A phenylalanine on one of the target's helices lay at the centre of the site, within reach of the nanobody's CDR1, CDR2 and CDR3. The target was a carrier domain-containing protein from Micromonospora. All structures and changes in binding described here were predicted, and none was measured.

Target sequence: MPTRPELESMLTRLWSEKLNVTPIGVEDNFFALGGDSLLAADLLMDLYDRLGVEVDAAVLFLKPTIAELVDEVLAS

Starting nanobody: QVQLVESGGGVVQPGRSLRLSCAASGFTPNDLYVGWYRQAPGKQRELVASIIILYNYINYADSVKGRFTISRDNSKNTMYLQMNSLKPEDTAVYYCAKIELDEGGNGEEYWGQGTQVTVSS

Folding the sequences together gives this model.
């Protein structure tokens, strides 16, 4: 399991790539930056591919920041 | 505003089937996600099955794959969970949930009251 800084760095890159936005802050809202449900599903699939962690899509829809997603990954 | 009502729960023997329904009332123009969750006594609520609406992306918990099927009937504003080959470990209160996305990009979740499913011999 990656450390919190490693997860934040990885997710920051994924978010920047999916959204085509830079810089990305760990408190930025994925959907407020232009994300949608397709990009959210794609992001969670990439996360599963990289870490083997399956995150309920509801988590991202309700807690749409990098910091919150890192919390969920580390709690799994 | 949005209200969800589950039905179809009951007591059944192992190996039998049940079909749960979740009827939505109220206007739901921005549906993002629907899901079935369950909570057994003394355990945390867990995801059973979900659909991301726009792309019909369906996910199942490993413990129910191949036995349960989630579906929707938009004309009736109703979601279903077909539960086949039921086991005692499926005993729980089953809840349906919806998530809508507001203008600011924040999810709002709605839950039903739950329906009891008991699988025992």
């Amino acid at each position: 399991m990656p450390t919190r800084p490693e997860l934040e760095s990885m997710l920051t890159r994924l978010w920047s790539e999916k959204l085509n936005v830079t810089p990305i802050g760990v408190e930025d809202n994925f959907f407020a930056l232009g994300g949608d449900s397709l990009l959210a599903a794609d992001l969670l699939m990439d996360l599963y591919d990289r870490l083997g962690v399956e995150v309920d899509a509801a988590v991202l829809f309700l807690k749409p920041t990098i910091a919150e997603l890192v919390d969920e990954v580390l709690a799994s | 505003q949005v209200q969800l009502v589950e039905s179809g729960g009951g007591v059944v023997q192992p190996g039998r089937s049940l079909r749960l329904s979740c009827a939505a009332s109220g206007f739901t123009p921005n549906d993002l996600y629907v899901g079935w969750y369950r909570q057994a006594p003394g355990k945390q609520r867990e995801l059973v099955a979900s659909i991301i609406i726009l792309y019909n992306y369906i996910n199942y918990a490993d413990s129910v794959k191949g036995r349960f099927t989630i579906s929707r009937d938009n004309s009736k504003n109703t979601m279903y969970l077909q539960m086949n080959s039921l086991k005692p470990e499926d005993t729980a209160v089953y809840y349906c949930a919806k998530i809508e996305l507001d203008e600011g990009g924040n999810g709002e979740e709605y839950w039903g009251q739950g329906t009891q499913v008991t699988v025992s011999s």

With each chain numbered sequentially, that phenylalanine was F61. The binder's L32, Y33, I52 and I99 packed around it, and G107 hydrogen-bonded to it backbone to backbone. Target D56 accepted hydrogen bonds from binder Y33 and Y37, while target N29 bonded to CDR3. Each candidate was compared with its parent sequence, the best design up to that point.

Changing I to T at position 52, in CDR2, gave a poorer predicted binder. The isoleucine had rested against target A57 and F61, and the candidate could not be placed reliably. A smaller, more polar side chain probably covered this hydrophobic patch less well.

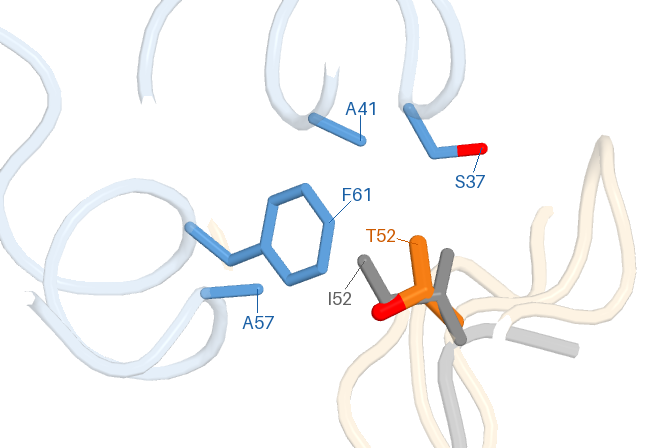
I to T at position 52 beside target S37, A41, A57 and F61, with the old side chain gray, the new one orange and target residues blue. These views use one predicted model apiece and draw its polar contacts as dashes; only those that persist from model to model count as bonds in the text.

With G to Y at position 105, in CDR3, the ranking was about the same. The backbone kept its hydrogen bond to target N29 and the ring met target F31 and A32, but binder N106 lost its bond to N29. Gain and loss may have cancelled, and the parent sequence was retained.

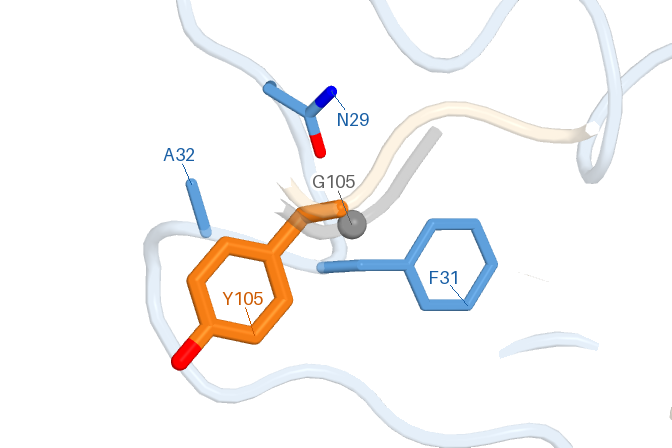
G to Y at position 105, with target N29, F31 and A32.

A candidate combining L to Y at position 54 in CDR2 with G to S at position 104 in CDR3 ranked lower. The leucine had only grazed target S37, and the glycine target N29 and A32. No dependable complex emerged, and these faint contacts did not reveal which change was responsible.

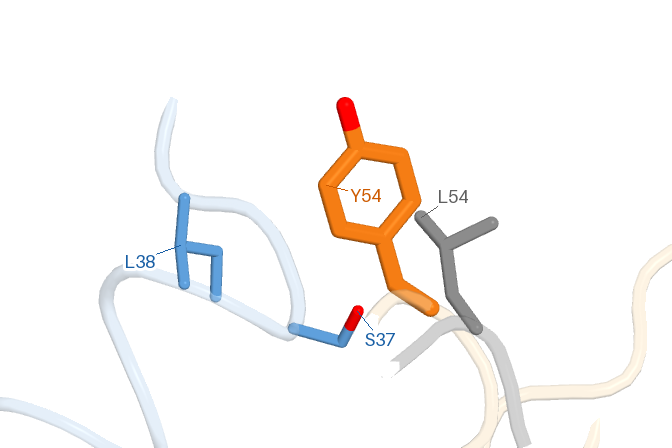
L to Y at position 54, with target S37 and L38.

Predicted affinity held steady after Y to G at position 55, in CDR2, and the change was not kept. The tyrosine had lain against target S37 and L38. Glycine scarcely reached L38, but binder I52 gained contact with S37, which suggested that the ring was dispensable.

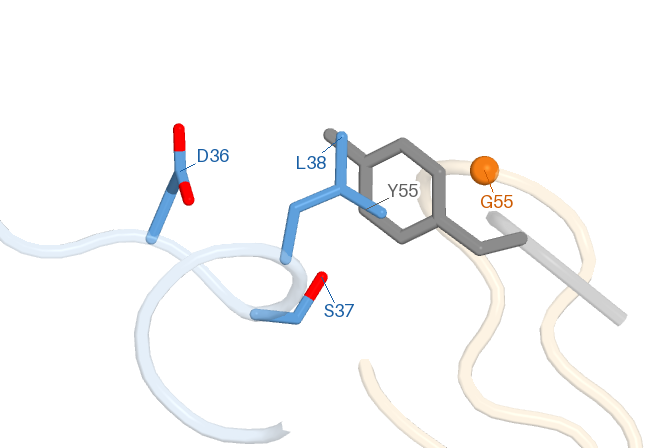
Y to G at position 55, with target D36, S37 and L38.

Y to H at position 33, in CDR1, was predicted to diminish binding. The tyrosine had hydrogen-bonded to target D56 while packing against A58 and F61. The candidate's placement was uncertain, but the shorter histidine plausibly could not serve both roles.

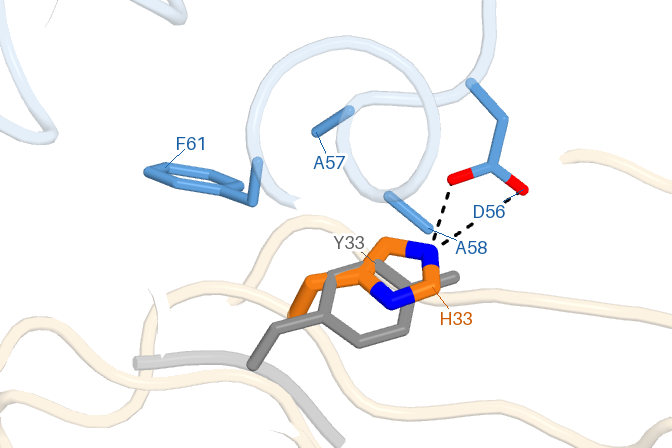
Y to H at position 33, with target D56, A57, A58 and F61.

Predicted affinity fell with G to L at position 105. The glycine's backbone had bonded to target N29, and the candidate yielded no trustworthy arrangement. Since tyrosine had been tolerated here, neither bulk alone nor a need for glycine explained the result.

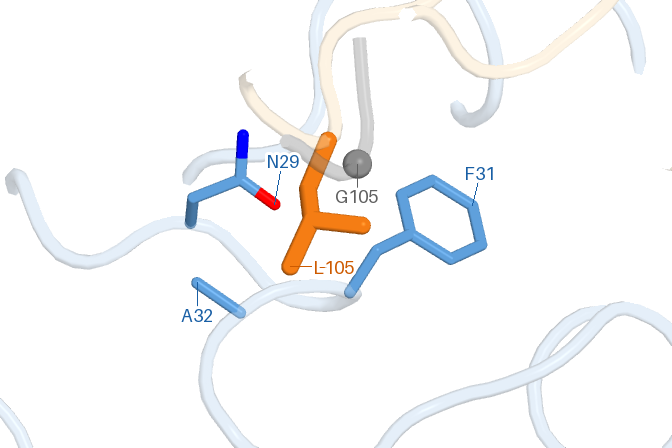
G to L at position 105, with target N29, F31 and A32.

The candidate with N to G at position 106, in CDR3, ranked lower. Glycine lacked the amide that had hydrogen-bonded to target N29, and the complex could not be modelled with confidence. The asparagine may have helped hold the loop against the target.

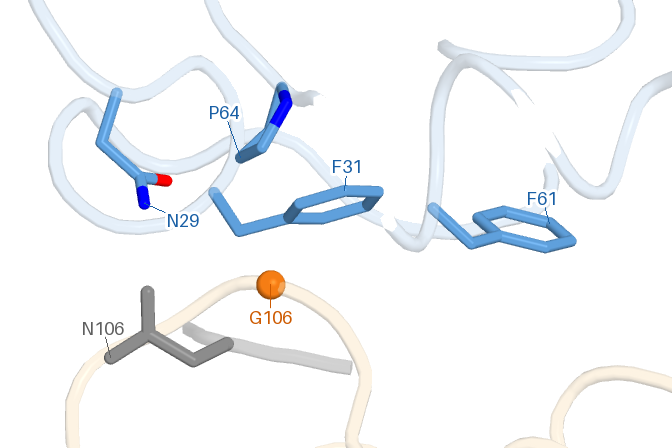
N to G at position 106, with target N29, F31, F61 and P64.

Together, L to D at position 32 in CDR1 and L to Y at position 101 in CDR3 left predicted binding essentially unchanged. Aspartate gave up the leucine's contact with target F61 and only brushed S37. Tyrosine kept the packing on target F31, extended it to F61 and hydrogen-bonded to the F61 backbone. The binder shifted, so that its S50 bonded to target D56 and its I52 reached target S37 and A41, while its Y33 and Y37 released D56 and its I99 left target A58. The exchange appeared even, and neither change was carried forward.

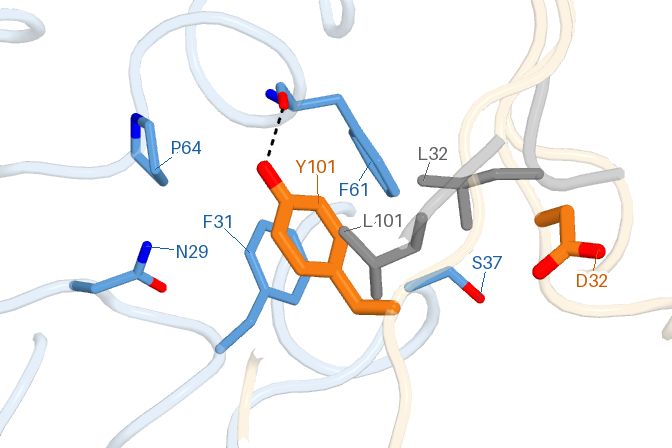
L to D at position 32 and L to Y at position 101, with target N29, F31, S37 and F61.

I to L at position 99, in CDR3, made a poorer predicted binder. Isoleucine had fitted against target A58, F61 and L62, whereas its isomer gave no reliable pose. As the two are similarly hydrophobic, the position of the branch probably mattered.

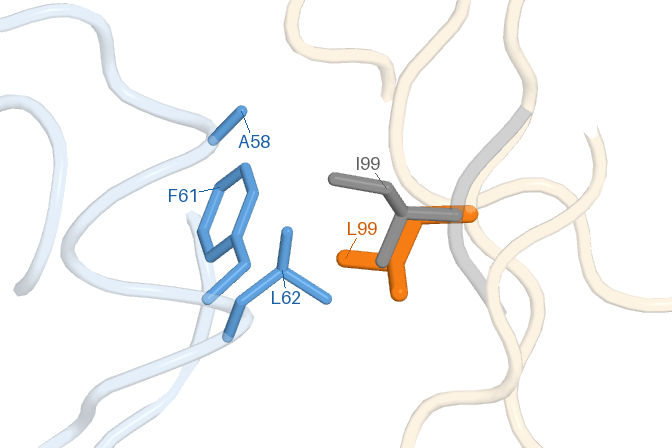
I to L at position 99, laid onto the parent sequence's pose, with target A58, F61 and L62.

N to W at position 106 was predicted to diminish binding. A large indole replaced the amide that had bonded to target N29, and the binding mode became uncertain. Taken with the glycine result, this suggested that a compact polar residue suited the position.

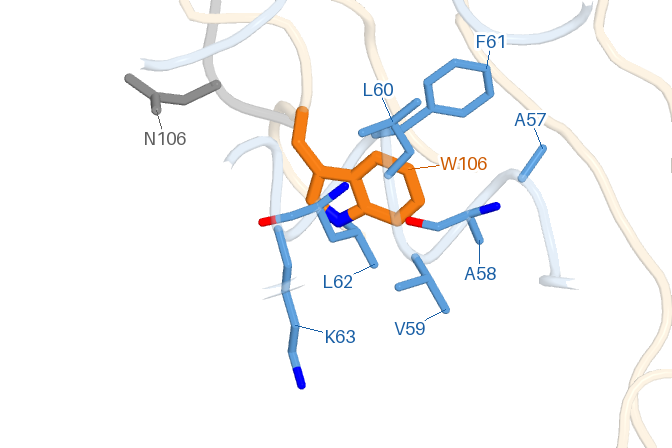
N to W at position 106, laid onto the parent sequence's pose, with target A57 through K63.

When L to P at position 54 was paired with Y to A at position 55, predicted affinity rose. Proline, like leucine, only skimmed target S37, and alanine kept the contact with target L38 while giving up S37. Elsewhere in CDR2, I52 gained packing on target S37 and A41, and binder Y57 on target L44. The smaller residues may have let the loop settle closer to the helix, though neither change was tested alone. This candidate became the parent sequence.

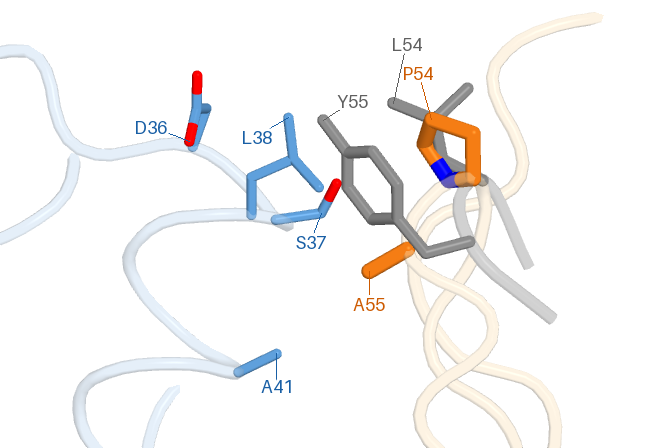
L to P at position 54 and Y to A at position 55, with target D36, S37, L38 and A41.

P to A at position 54 ranked level with the parent sequence and was not adopted. Alanine lightly touched target L38 as well as S37, while binder A55 lost its packing on L38. The rigid proline ring therefore seemed unnecessary.

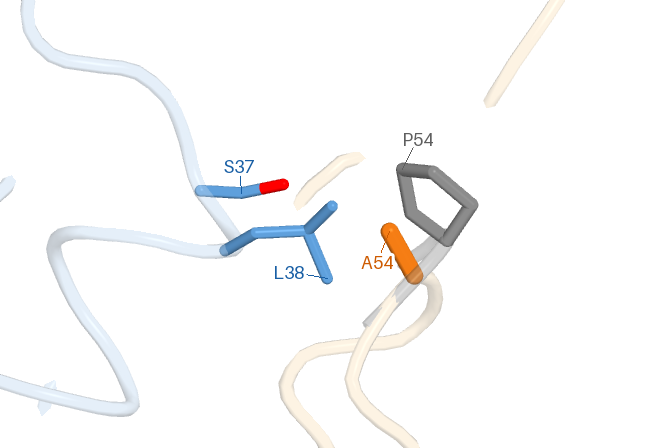
P to A at position 54, with target S37 and L38.

L to V at position 32 was predicted to boost binding and was carried forward. Leucine had packed against target F61, whereas valine hardly met it, so the contacts did not explain the gain. A shorter, branched side chain may simply have been easier to accommodate.

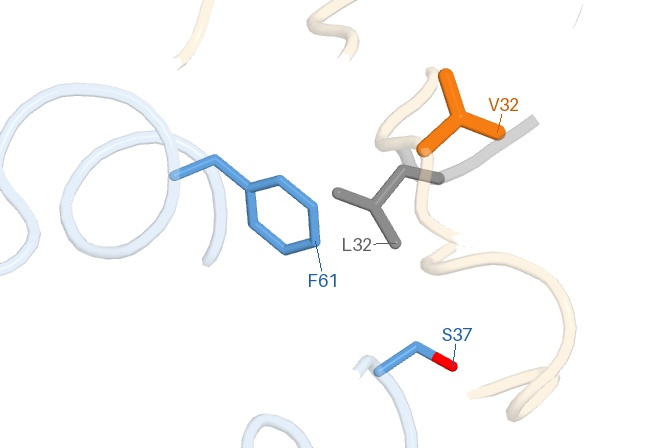
L to V at position 32, with target S37 and F61.

P to E at position 54 produced a better predicted binder, which became the parent sequence. Proline had grazed target S37, and glutamate grazed S37 and L38 without forming a salt bridge or hydrogen bond. The contacts offered no clear reason for the improvement.

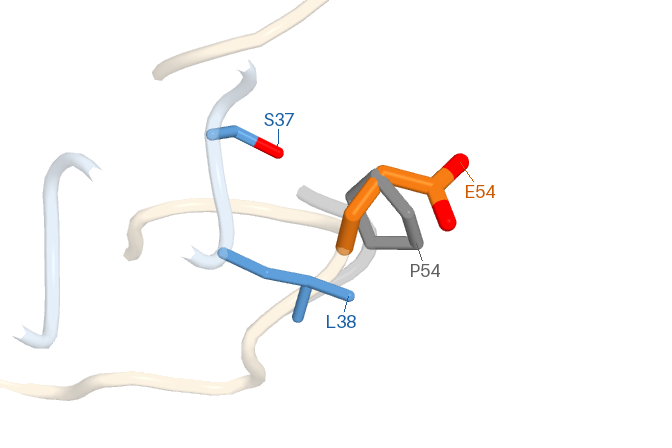
P to E at position 54, with target S37 and L38.

Y to M at position 57 in CDR2, with E to M at position 109 in CDR3, made little difference to the ranking, and neither was kept. Each methionine reproduced the packing seen in the parent sequence, the former on target A41 and M45 and the latter on target L62. Packing on target L38 passed from binder A55 to binder E54. Both changed positions appeared to supply nonpolar surface that different side chains could provide.

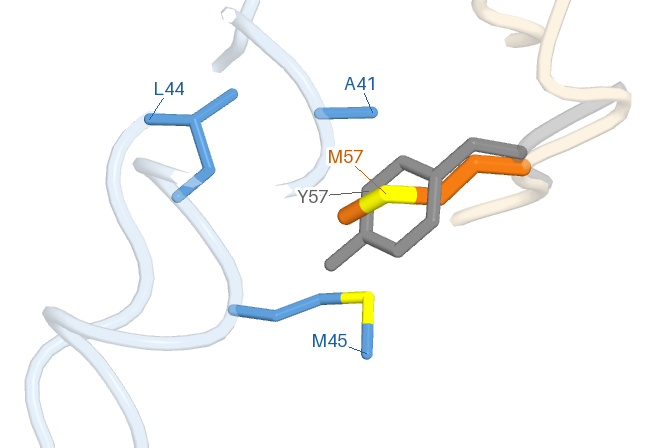
Y to M at position 57, with target A41, L44 and M45.

After V to G at position 32, predicted affinity fell. In the current parent sequence, valine sat against target S37 and F61, both of which glycine barely reached. Binder Y57 gained contact with target L44, but this apparently did not make up for the lost packing or a more flexible CDR1.

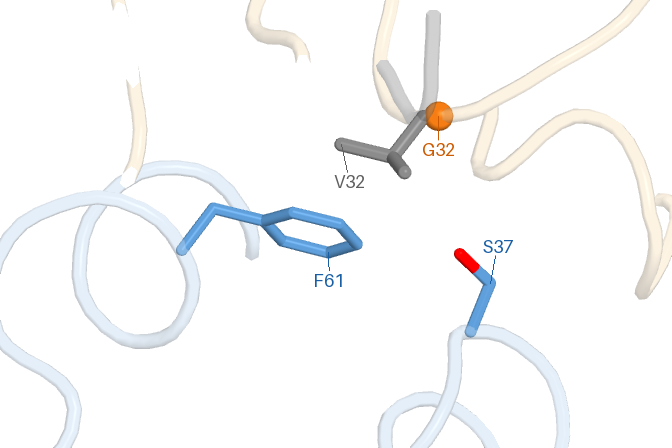
V to G at position 32, with target S37 and F61.

E to G at position 54 gave a comparable predicted binder, and the parent sequence stood. Of the glutamate's faint contacts with target S37 and L38, only the latter remained. The backbone of binder I53 gained a hydrogen bond to S37 as binder V32 lost its packing there, possibly an even trade.

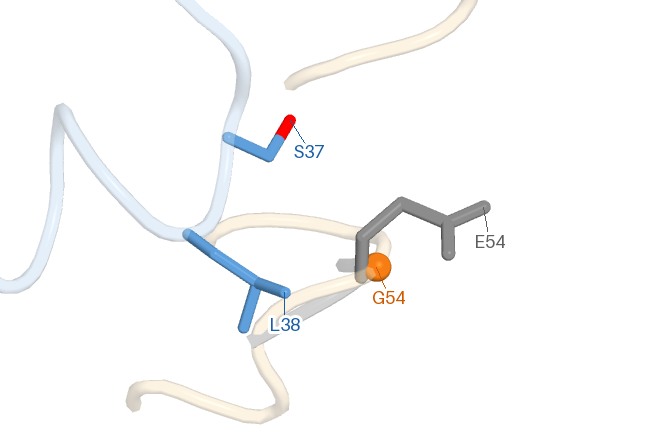
E to G at position 54, with target S37 and L38.

The best design overall carried L to V at position 32, L to E at position 54 and Y to A at position 55. It ranked far higher than the starting nanobody, and its interface was predicted with confidence.

Final sequence: QVQLVESGGGVVQPGRSLRLSCAASGFTPNDVYVGWYRQAPGKQRELVASIIIEANYINYADSVKGRFTISRDNSKNTMYLQMNSLKPEDTAVYYCAKIELDEGGNGEEYWGQGTQVTVSS

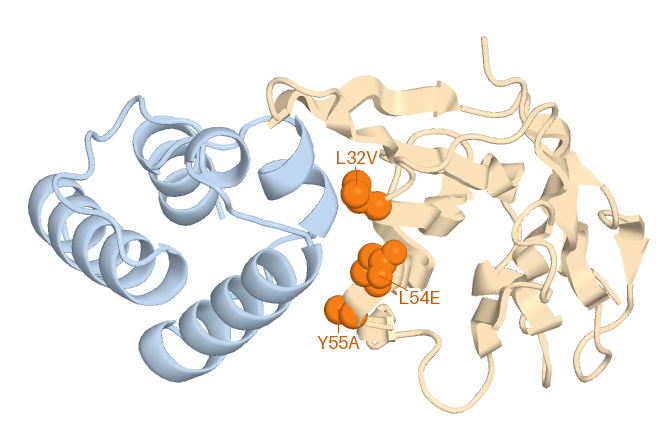
The final complex, with the target pale blue, the binder pale orange and the side chains that differ from the start as orange spheres.

The predictions favored a binder that enclosed target F61 with well-fitted hydrophobic side chains: valine at position 32, isoleucine at 52 and 99, and leucine at 101. Binder Y33 linked this core to target D56, supported by framework Y37 and L47. In CDR3, N106 and the G105 backbone held target N29, while G107 paired with the F61 backbone. Near target S37 and L38, the favored designs had a small alanine at binder position 55 and either glutamate or glycine at 54, and positions 57 and 109 jointly tolerated methionine. The changes to avoid were threonine at 52, histidine at 33, leucine at 99 or 105, glycine at 32, glycine or tryptophan at 106, and the pairing of tyrosine at 54 with serine at 104.